Minibinder design notes: DUF3037 domain-containing protein (Intrasporangiaceae)

The binder covers a surface made of two target strands (Pro7 to Tyr10 and His108 to Cys112), the loops beside them (Ser5, Leu107, Ser113, Asp114) and helix residues at the edges: Gln34, Gly88 and Lys89, and Val117 to Leu122. Much of it is exposed strand backbone, with greasy, polar and charged side chains around it. The target is a DUF3037 domain-containing protein from Intrasporangiaceae.

Target sequence: MTTLSHPYQYVVIRCVPRVDRGEFVNVAVVLHSQSADVLAIEAHVDEARLRCLHTNVDVDGVRAGLSTLADICAGRQGAGLPVLPTAGKRFGWISAPRSTVLQPGPLHGGVCSDPLVALTELTDAMVR

The starting binder is a 63-residue minibinder. Its first strand pairs with the target through Tyr4 and Val6, and its second helix lies over the target's Pro7 and Gln34.

Starting binder sequence: NPYYEVPIEEAKKKLKELIKKIDKGEKPTFKSDEERLVFIELLYDEYYDNDDDEKYEKYSKHF

Here is the predicted structure of the unmutated complex.
């Protein structure tokens, strides 16, 4: 009998409209659970909050960057995407620290019954 | 649908300690079945995902 409990790891994705200032708004959660075979992203972009930090923020660029992260989560291949065959390696790439407009926050972990439900609840709590 | 936080960086440090104990012939113990599952997940990430099936199989049998 398989357990219903699933370990998971996640990062909150931060939008840093001016990387030199370091101020940010949370815009997504990326969650990985190997035991449940889940690597997924849920995103919400609050344009008004971003413009408060930087009037001329490129919101279309932010949304495109989040779409790229979704492609990586799904394992889709294409120009400019990493070639990483396992979800664990793709999550490692997504969660690696970087100084770009979209940056992962600290790595967190947990245990849940349904990782996709956990993803939605974390996104509601941390992003929306 | 309940979930709860696990201090993942501490778990990774403890996994490294458990691996060292296994190499010395000691048997790991766990506070709960959930803790055991977390370590199995981290072992997969550390070894199987890095193409080290032999070490994954070596250590996972102790968990």
């Amino acid at each position: 009998m398989t357990t219903l409990s699933h370990p998971y790891q996640y990062v909150v994705i931060r939008c840093v409209p001016r990387v030199d200032r370091g101020e940010f708004v949370n815009v997504a959660v990326v969650l990985h659970s190997q035991s449940a075979d889940v690597l997924a992203i849920e995103a919400h972009v609050d344009e008004a909050r971003l413009r408060c930090l930087h009037t001329n923020v490129d919101v279309d660029g932010v949304r495109a960057g989040l779409s790229t992260l979704a492609d990586i989560c799904a394992g889709r291949q294409g120009a400019g995407l990493p070639v990483l065959p396992t979800a664990g390696k793709r999550f490692g790439w997504i969660s690696a620290p970087r100084s770009t407009v979209l940056q992962p926050g600290p790595l967190h972990g947990g245990v849940c019954s349904d990782p996709l439900v956990a993803l939605t609840e974390l996104t509601d709590a941390m992003v929306r | 649908n309940p979930y709860y936080e696990v201090p993942i960086e501490e778990a990774k440090k403890k996994l490294k300690e458990l691996i060292k104990k296994i190499d010395k012939g000691e048997k790991p113990t766990f506070k709960s079945d959930e803790e055991r599952l977390v370590f199995i997940e981290l072992l997969y990430d550390e070894y199987y995902d890095n193409d080290d099936d032999e070490k994954y199989e070596k250590y996972s049998k102790h968990f």

All structures and effects here are computed, not measured: they are likely, but nobody has verified them. Each round alters the running best, and its changes are kept only if the result is predicted to be better.

Round 1. The change is tyrosine 3 to glutamate, on the binder's first strand. If it is engineered into this binder, the target is predicted to find it a looser partner, so the running best stays. Tyr3 lies against the target's Tyr8, Cys112, Ala118, Glu121 and Leu122. The model does not settle on a placement for Glu3. A likely reason is that a charged side chain poorly replaces an aromatic ring against Ala118 and Leu122, which little else in this version covers.

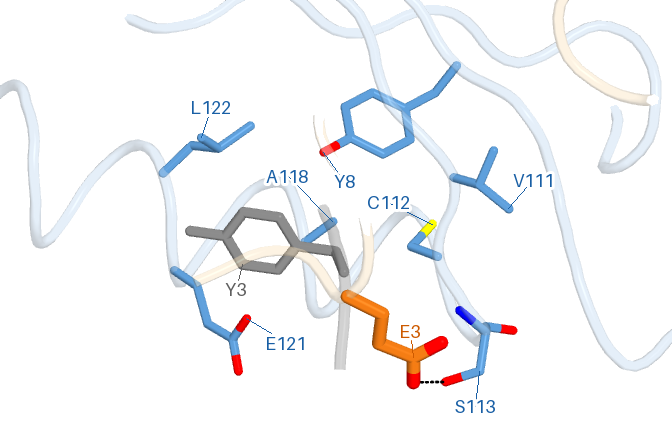
Tyrosine 3 to glutamate, with the old side chain in gray, the new one in orange and the target's Tyr8, Cys112, Ala118 and Leu122 among the residues in blue. In every panel, a dashed line is a polar contact in that particular model; only those that persist from model to model count as bonds in the text.

Round 2. The change is glutamate 41 to tyrosine, on the binder's second helix. Following it, the binder–target complex is predicted to show improved binding, and Tyr41 joins the running best. Glu41 touches the target's Pro7 and Gln34 and hydrogen-bonds to the backbone of Gln34 and Ser35. Tyr41 spreads over Pro7, Tyr8, Gln9, His32 and Gln34, with hydrogen bonds to Gln9 and His32. Binder Asp45 loses its hydrogen bond to Gln9. The gain probably comes from the larger aromatic surface, which still carries a polar hydroxyl.

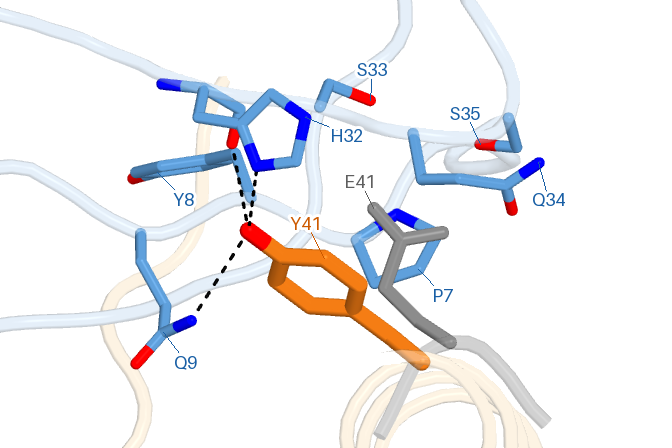
Glutamate 41 to tyrosine, near the target's Pro7, Gln9, His32 and Gln34.

Round 3. The change is isoleucine 8 to valine, at the start of the binder's first helix. As a result, affinity is predicted to decrease, and Ile8 stays. Ile8 sits against the target's Gln9, Leu107, His108 and Gly109; Val8 keeps all but Gly109. Binder Tyr41 also loses its contact with Tyr8 and its hydrogen bonds to Gln9 and the backbone of His32. Valine's smaller side chain may simply fill this spot less well.

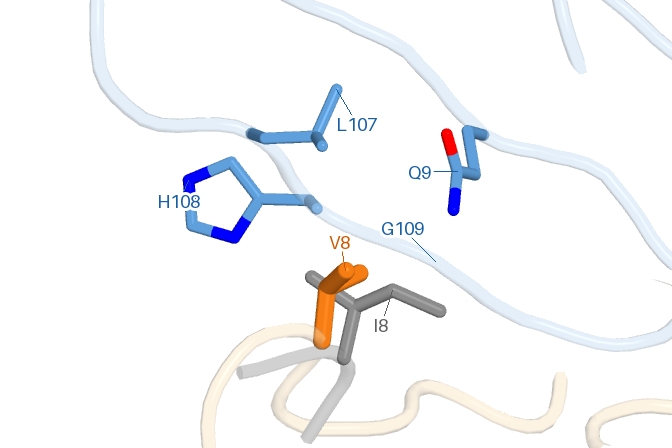
Isoleucine 8 to valine, near the target's Gln9, Leu107, His108 and Gly109.

Round 4. Two changes come together: isoleucine 8 to valine and tyrosine 41 to glutamine. Against the target, they are predicted to make for a much worse binder, and neither is kept. The model gives no dependable placement for either new side chain. Glutamine is polar but has no ring to cover the target's Pro7 and His32 as Tyr41 does, which may add to the cost of Val8. The pair does not separate the two effects.

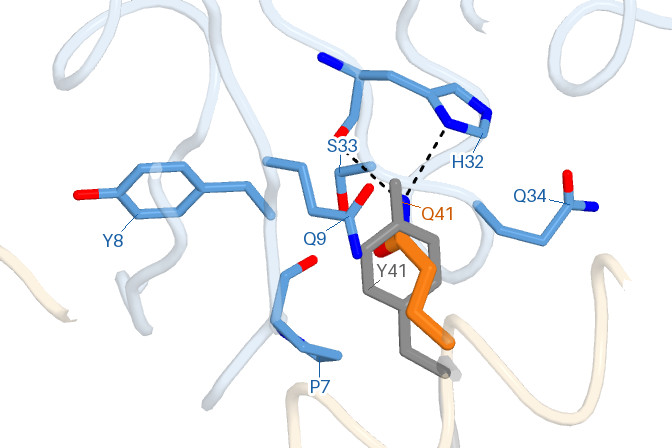
Tyrosine 41 to glutamine, near the target's Pro7, Tyr8, Gln9, His32 and Gln34.

Round 5. Four changes fall on the second helix: leucine 37 to isoleucine, valine 38 to alanine, tyrosine 44 to phenylalanine and asparagine 50 to methionine. If they are engineered into this binder, the target is predicted to find it a far looser partner, and the running best stands. Leu37 rests on the target's Ser5 and Pro7, and Tyr44 on Gln34. Val38 makes light contact with Pro7, Gly110 and Val111, as Asn50 does with Lys89. The new side chains have no reliable positions, so the contacts cannot say which change does the harm.

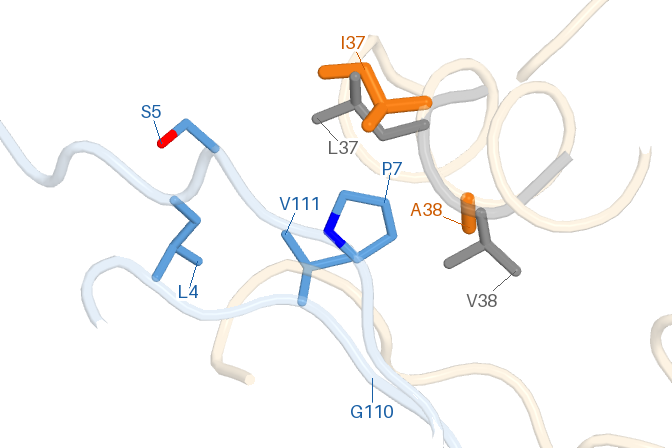
Leucine 37 to isoleucine and valine 38 to alanine, laid onto the earlier design's pose near the target's Ser5, Pro7, Gly110 and Val111.

Round 6. The change is proline 2 to isoleucine, in the loop before the first strand. Following it, the binder–target complex is predicted to show improved binding, and Ile2 is carried forward. Pro2 only grazes the target's Cys112 and Ser113, while Ile2 settles against Ala118 and Leu122, taking over from binder Tyr3 there. Next door, binder Asn1 gains a backbone pairing with Ser113 and side-chain hydrogen bonds to the backbone of Ser113 and Asp114. A greasy side chain meeting a greasy patch is the likely reason.

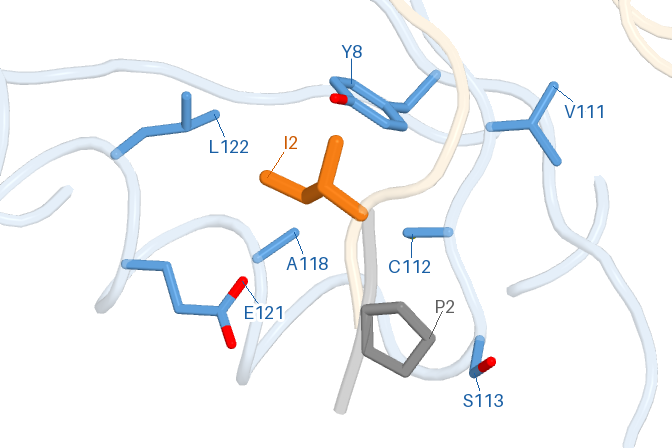
Proline 2 to isoleucine, near the target's Cys112, Ser113, Ala118 and Leu122.

Round 7. Two changes come together: asparagine 1 to serine and leucine 42 to valine. As a result, affinity is predicted to decrease sharply, so both are dropped. Asn1 bonds to the target's Ser113 and Asp114 and touches Val117; Leu42, on the second helix, only brushes Gln9. Neither replacement is placed with confidence. The contacts therefore do not explain the size of the loss or assign it to either change.

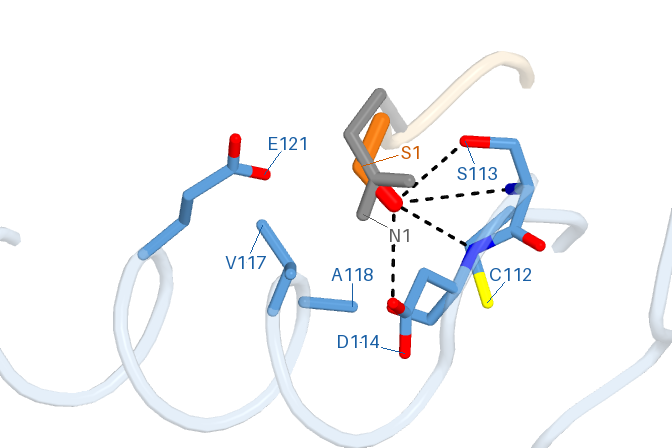
Asparagine 1 to serine, near the target's Ser113, Asp114 and Val117.

Round 8. Four changes fall at the start of the chain: isoleucine 2 to asparagine, tyrosine 3 to phenylalanine, tyrosine 4 to asparagine and valine 6 to asparagine. Against the target, they are predicted to make for a much worse binder, and none is kept. Ile2 covers the target's Ala118 and Leu122, Tyr3 and Tyr4 lie along Val111, and Val6 sits on Gly109. None of the new side chains has a trustworthy position. Three polar asparagines replacing greasier side chains probably weaken this edge, though no single change can be blamed.

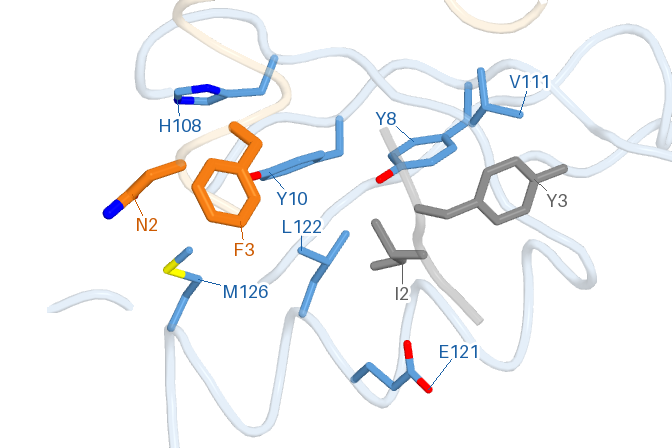
Isoleucine 2 to asparagine and tyrosine 3 to phenylalanine, laid onto the earlier design's pose near the target's Tyr8, Val111 and Leu122.

Round 9. Four changes come together: tyrosine 4 to phenylalanine, glutamate 5 to aspartate, tyrosine 41 to tryptophan and aspartate 45 to lysine. If they are engineered into this binder, the target is predicted to find it a far looser partner, and the running best is unchanged. There are local gains: Asp5 hydrogen-bonds to the target's Tyr8, Tyr10 and His108, and Lys45 to Gln9. Phe4 keeps its backbone pairing with Val111 but loses its side-chain contact there. Trp41 keeps only Pro7 and Gln9, losing every hydrogen bond Tyr41 makes. Tryptophan lacks tyrosine's hydroxyl, which may be part of the loss.

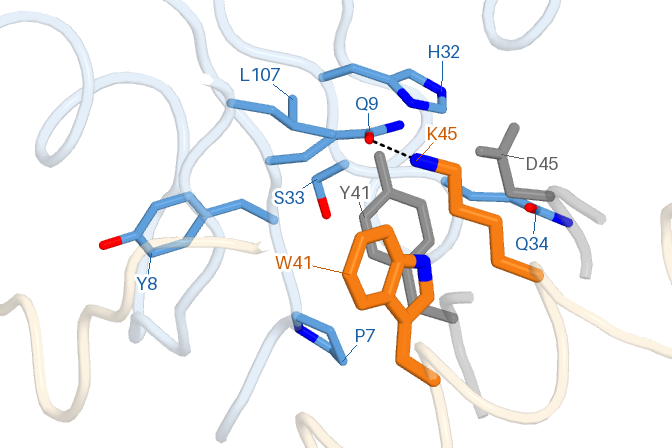
Tyrosine 41 to tryptophan and aspartate 45 to lysine, near the target's Pro7, Gln9, His32 and Gln34.

Round 10. Four changes come together: tyrosine 3 to glutamate, isoleucine 8 to valine, glutamate 34 to histidine and aspartate 45 to serine. Following them, the binder–target complex is predicted to show improved binding, and all four are carried forward. Glu3 keeps the hydrogen bond to the target's Ser5, the backbone pairing with Val111 and the contact with Cys112. Val8 again gives up Gly109, His34 stays on Val111, and Ser45 has no lasting contact. Binder Tyr41 loses two hydrogen bonds. Glu3 may be easier to accept now that Ile2 covers Ala118 and Leu122, but the contacts do not show which change brings the gain.

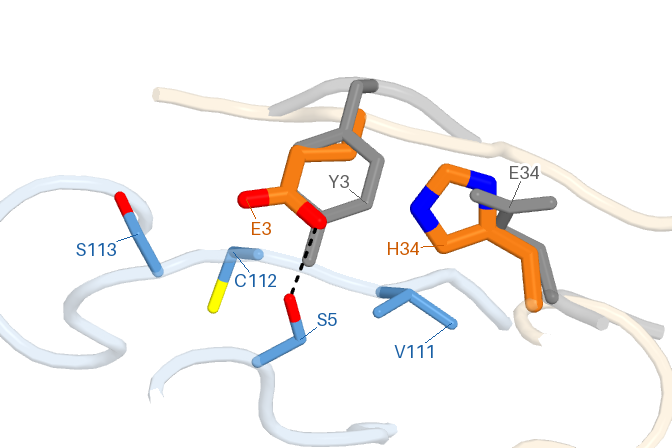
Tyrosine 3 to glutamate and glutamate 34 to histidine, near the target's Ser5, Val111 and Cys112.

Round 11. Two changes come together: asparagine 1 to serine and phenylalanine 39 to leucine. As a result, affinity is predicted to increase, and both join the running best. Ser1 keeps its backbone pairing with the target's Ser113, its hydrogen bond to the backbone of Asp114 and its contact with Val117. The backbones of Ser1 and Ile2 now also bond to Glu121. Residue 39 has no steady contact with the target before or after. The added bonds fit the gain, but leucine 39 may contribute from within the binder.

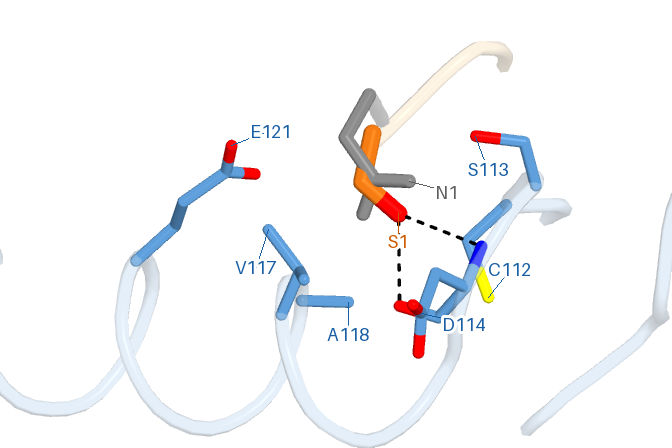
Asparagine 1 to serine, near the target's Ser113, Asp114, Val117 and Glu121.

Round 12. Two changes come together: glutamate 3 to histidine and tyrosine 41 to aspartate. Against the target, they are predicted to make for a worse binder, and neither is kept. His3 loses the hydrogen bond to the target's Ser5 but gains one to the backbone of Ser113. Asp41 keeps only Pro7, where Tyr41 also reaches Tyr8, Gln9 and His32. Aspartate's smaller side chain covers less surface, a plausible cost when nothing else makes up for it.

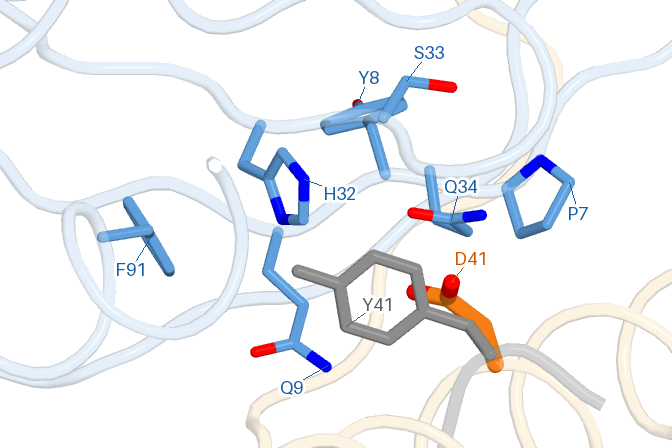
Tyrosine 41 to aspartate, near the target's Pro7, Tyr8, Gln9 and His32.

Round 13. The change is glutamate 5 to isoleucine, on the first strand. If it is engineered into this binder, the target is predicted to find it a looser partner, and Glu5 stays. Glu5 makes only light contact with the target's Tyr8, Gly109 and Gly110, whereas Ile5 lies on His108. Isoleucine gains a contact but cannot hydrogen-bond through its side chain, perhaps a drawback beside polar His108.

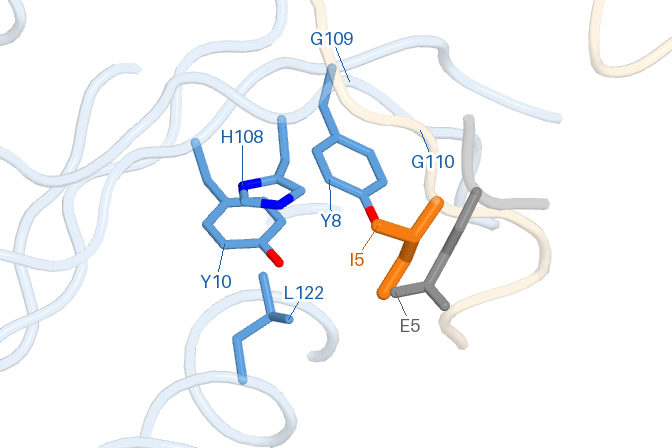
Glutamate 5 to isoleucine, near the target's Tyr8, His108, Gly109 and Gly110.

Round 14. Four changes come together: glutamate 3 to histidine, histidine 34 to glutamate, tyrosine 41 to aspartate and aspartate 49 to asparagine. Following them, the binder–target complex is predicted to show impaired binding, and the running best stays. His3 again lacks the bond to the target's Ser5, and Asp41 again keeps only Pro7. Glu34 still touches Val111. Asn49 stays on Gly88 but loses the hydrogen bond to Thr86, perhaps because the change removes a charge. The shares of the four cannot be separated.

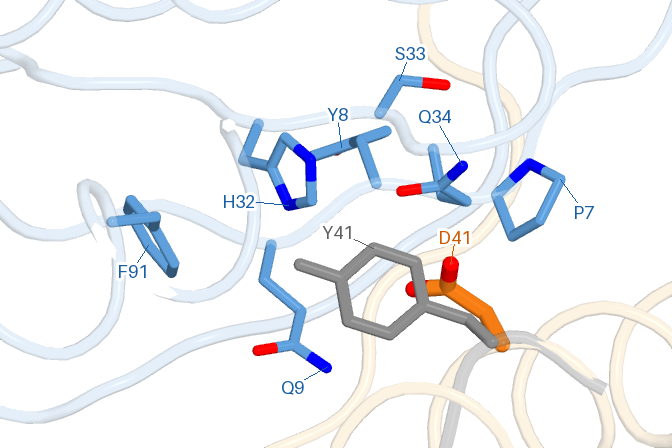
Tyrosine 41 to aspartate, in the four-change variant, near the target's Pro7, Gln9, His32 and Gln34.

Round 15. Four changes come together: glutamate 5 to histidine, tyrosine 41 to aspartate, leucine 42 to valine and aspartate 53 to glutamate. As a result, affinity is predicted to increase, and all four are carried forward. His5 contacts and hydrogen-bonds to the target's His108. Asp41 rests on Pro7 and this time hydrogen-bonds to Gln9. Val42 still only brushes Gln9, and residue 53 stays clear of the target. Histidine, both aromatic and polar, seems well matched to His108, though its share of the gain is not isolated.

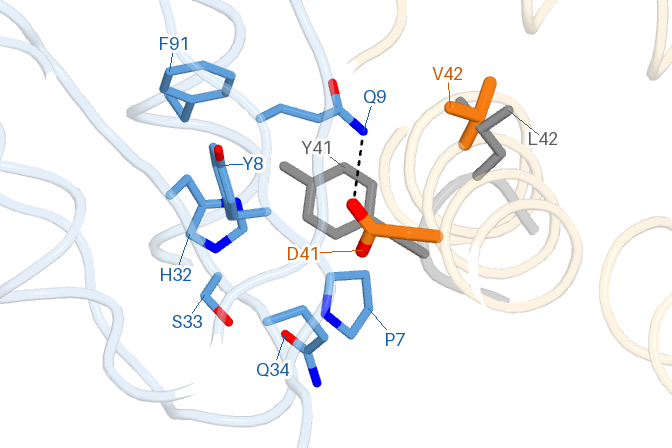
Tyrosine 41 to aspartate and leucine 42 to valine, near the target's Pro7, Gln9 and His32.

Round 16. Two changes come together: histidine 34 to arginine and valine 42 to phenylalanine. Against the target, they are predicted to make for a much worse binder, and both are dropped. Arg34 still lies on the target's Val111. Phe42 gains contact with Gln9 and Gly109, but binder Pro7 loses His108, and Val8 loses Gln9 and His108. The bulky ring may be crowding out its neighbours, though arginine 34 could share the blame.

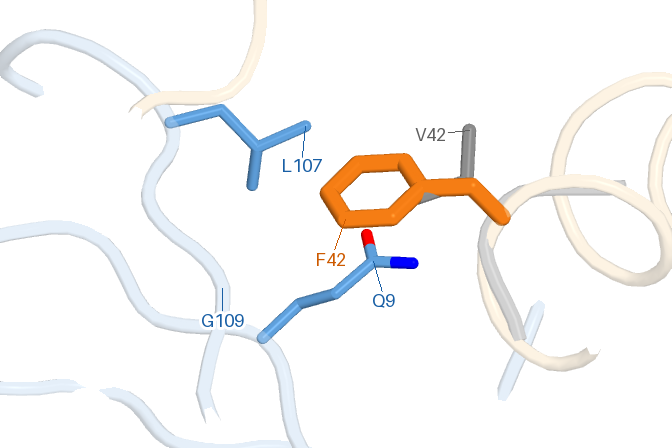
Valine 42 to phenylalanine, near the target's Gln9, Leu107 and Gly109.

Round 17. The change is valine 42 to isoleucine. If it is engineered into this binder, the target is predicted to find it a more or less unchanged partner, and Val42 stays. Both side chains just brush the target's Gln9. The two are similar in size and equally greasy, which fits the lack of effect.

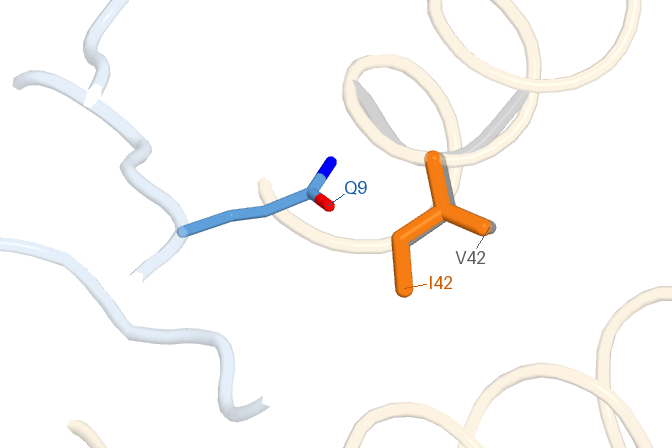
Valine 42 to isoleucine, near the target's Gln9.

Round 18. Four changes come together: serine 1 to asparagine, glutamate 3 to lysine, tyrosine 44 to glutamine and aspartate 49 to asparagine. Following them, the binder–target complex is predicted to show impaired binding, and none is kept. Asn1 and Ile2 lose their backbone bonds to the target's Glu121. Lys3 bonds to Ser5 and Ser113 but leaves Cys112. Gln44 remains on Gln34, and Asn49 has only light contacts. The lost Glu121 bonds may matter, but the set does not isolate them.

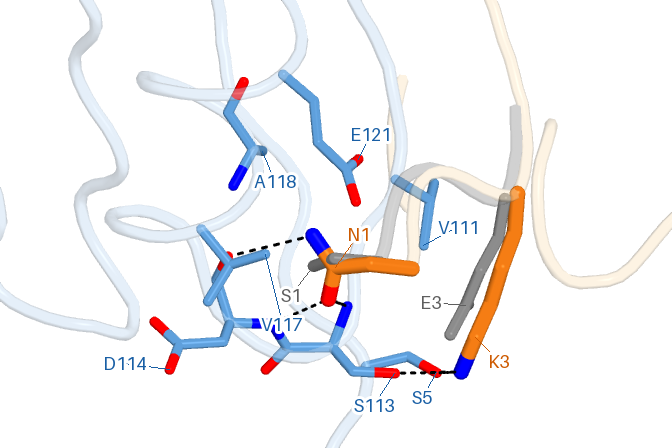
Serine 1 to asparagine and glutamate 3 to lysine, near the target's Ser5, Ser113, Val117 and Glu121.

The overall best is therefore the design from round 15, predicted to bind far better than the starting one.

Final binder sequence: SIEYHVPVEEAKKKLKELIKKIDKGEKPTFKSDHERLVLIDVLYSEYYDNDDEEKYEKYSKHF

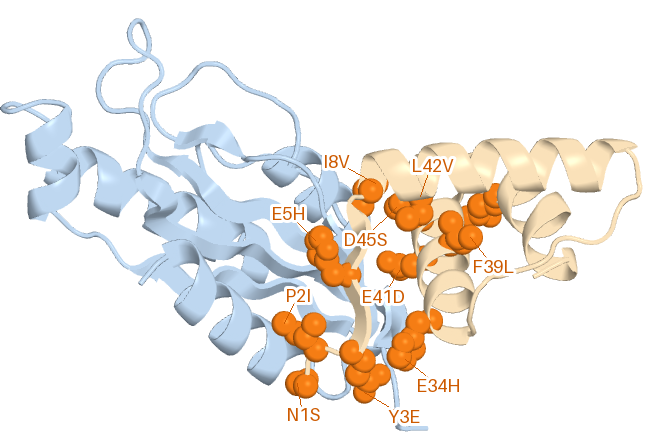
The whole final complex, with the target in pale blue, the binder in pale orange and the side chains that differ from the start as orange spheres.

What this target wants from a binder

The predictions favor a first strand that pairs with the target's Gly109, Val111 and Ser113 through backbone bonds. Just before it, position 2 wants a greasy side chain against Ala118 and Leu122; isoleucine there is one of the clearest gains. Serine suits position 1 in the later designs, though it also appears in a set that fails badly. Position 3 depends on context: glutamate is worse alone at first, but belongs to a better set once isoleucine 2 is present. Histidine and lysine appear there only in losing sets.

At position 5, a side chain that can hydrogen-bond to His108 looks promising. Histidine arrives in a winning set, while isoleucine alone is worse. On the second helix, Leu37 and Val38 cover Pro7, Val111 and Gly110, and Tyr44 covers Gln34; every set that alters them loses. Position 41 takes tyrosine well, and aspartate only in some company. Position 42 accepts valine or isoleucine, but phenylalanine comes with a large loss. Asp51 keeps a salt bridge to Lys89 throughout the final interface.

The main things to avoid are polar replacements along the greasy first strand and extra bulk at position 42. Much of this rests on changes made together, so single changes at positions 3, 5 and 41 in the final design would be the most useful next test.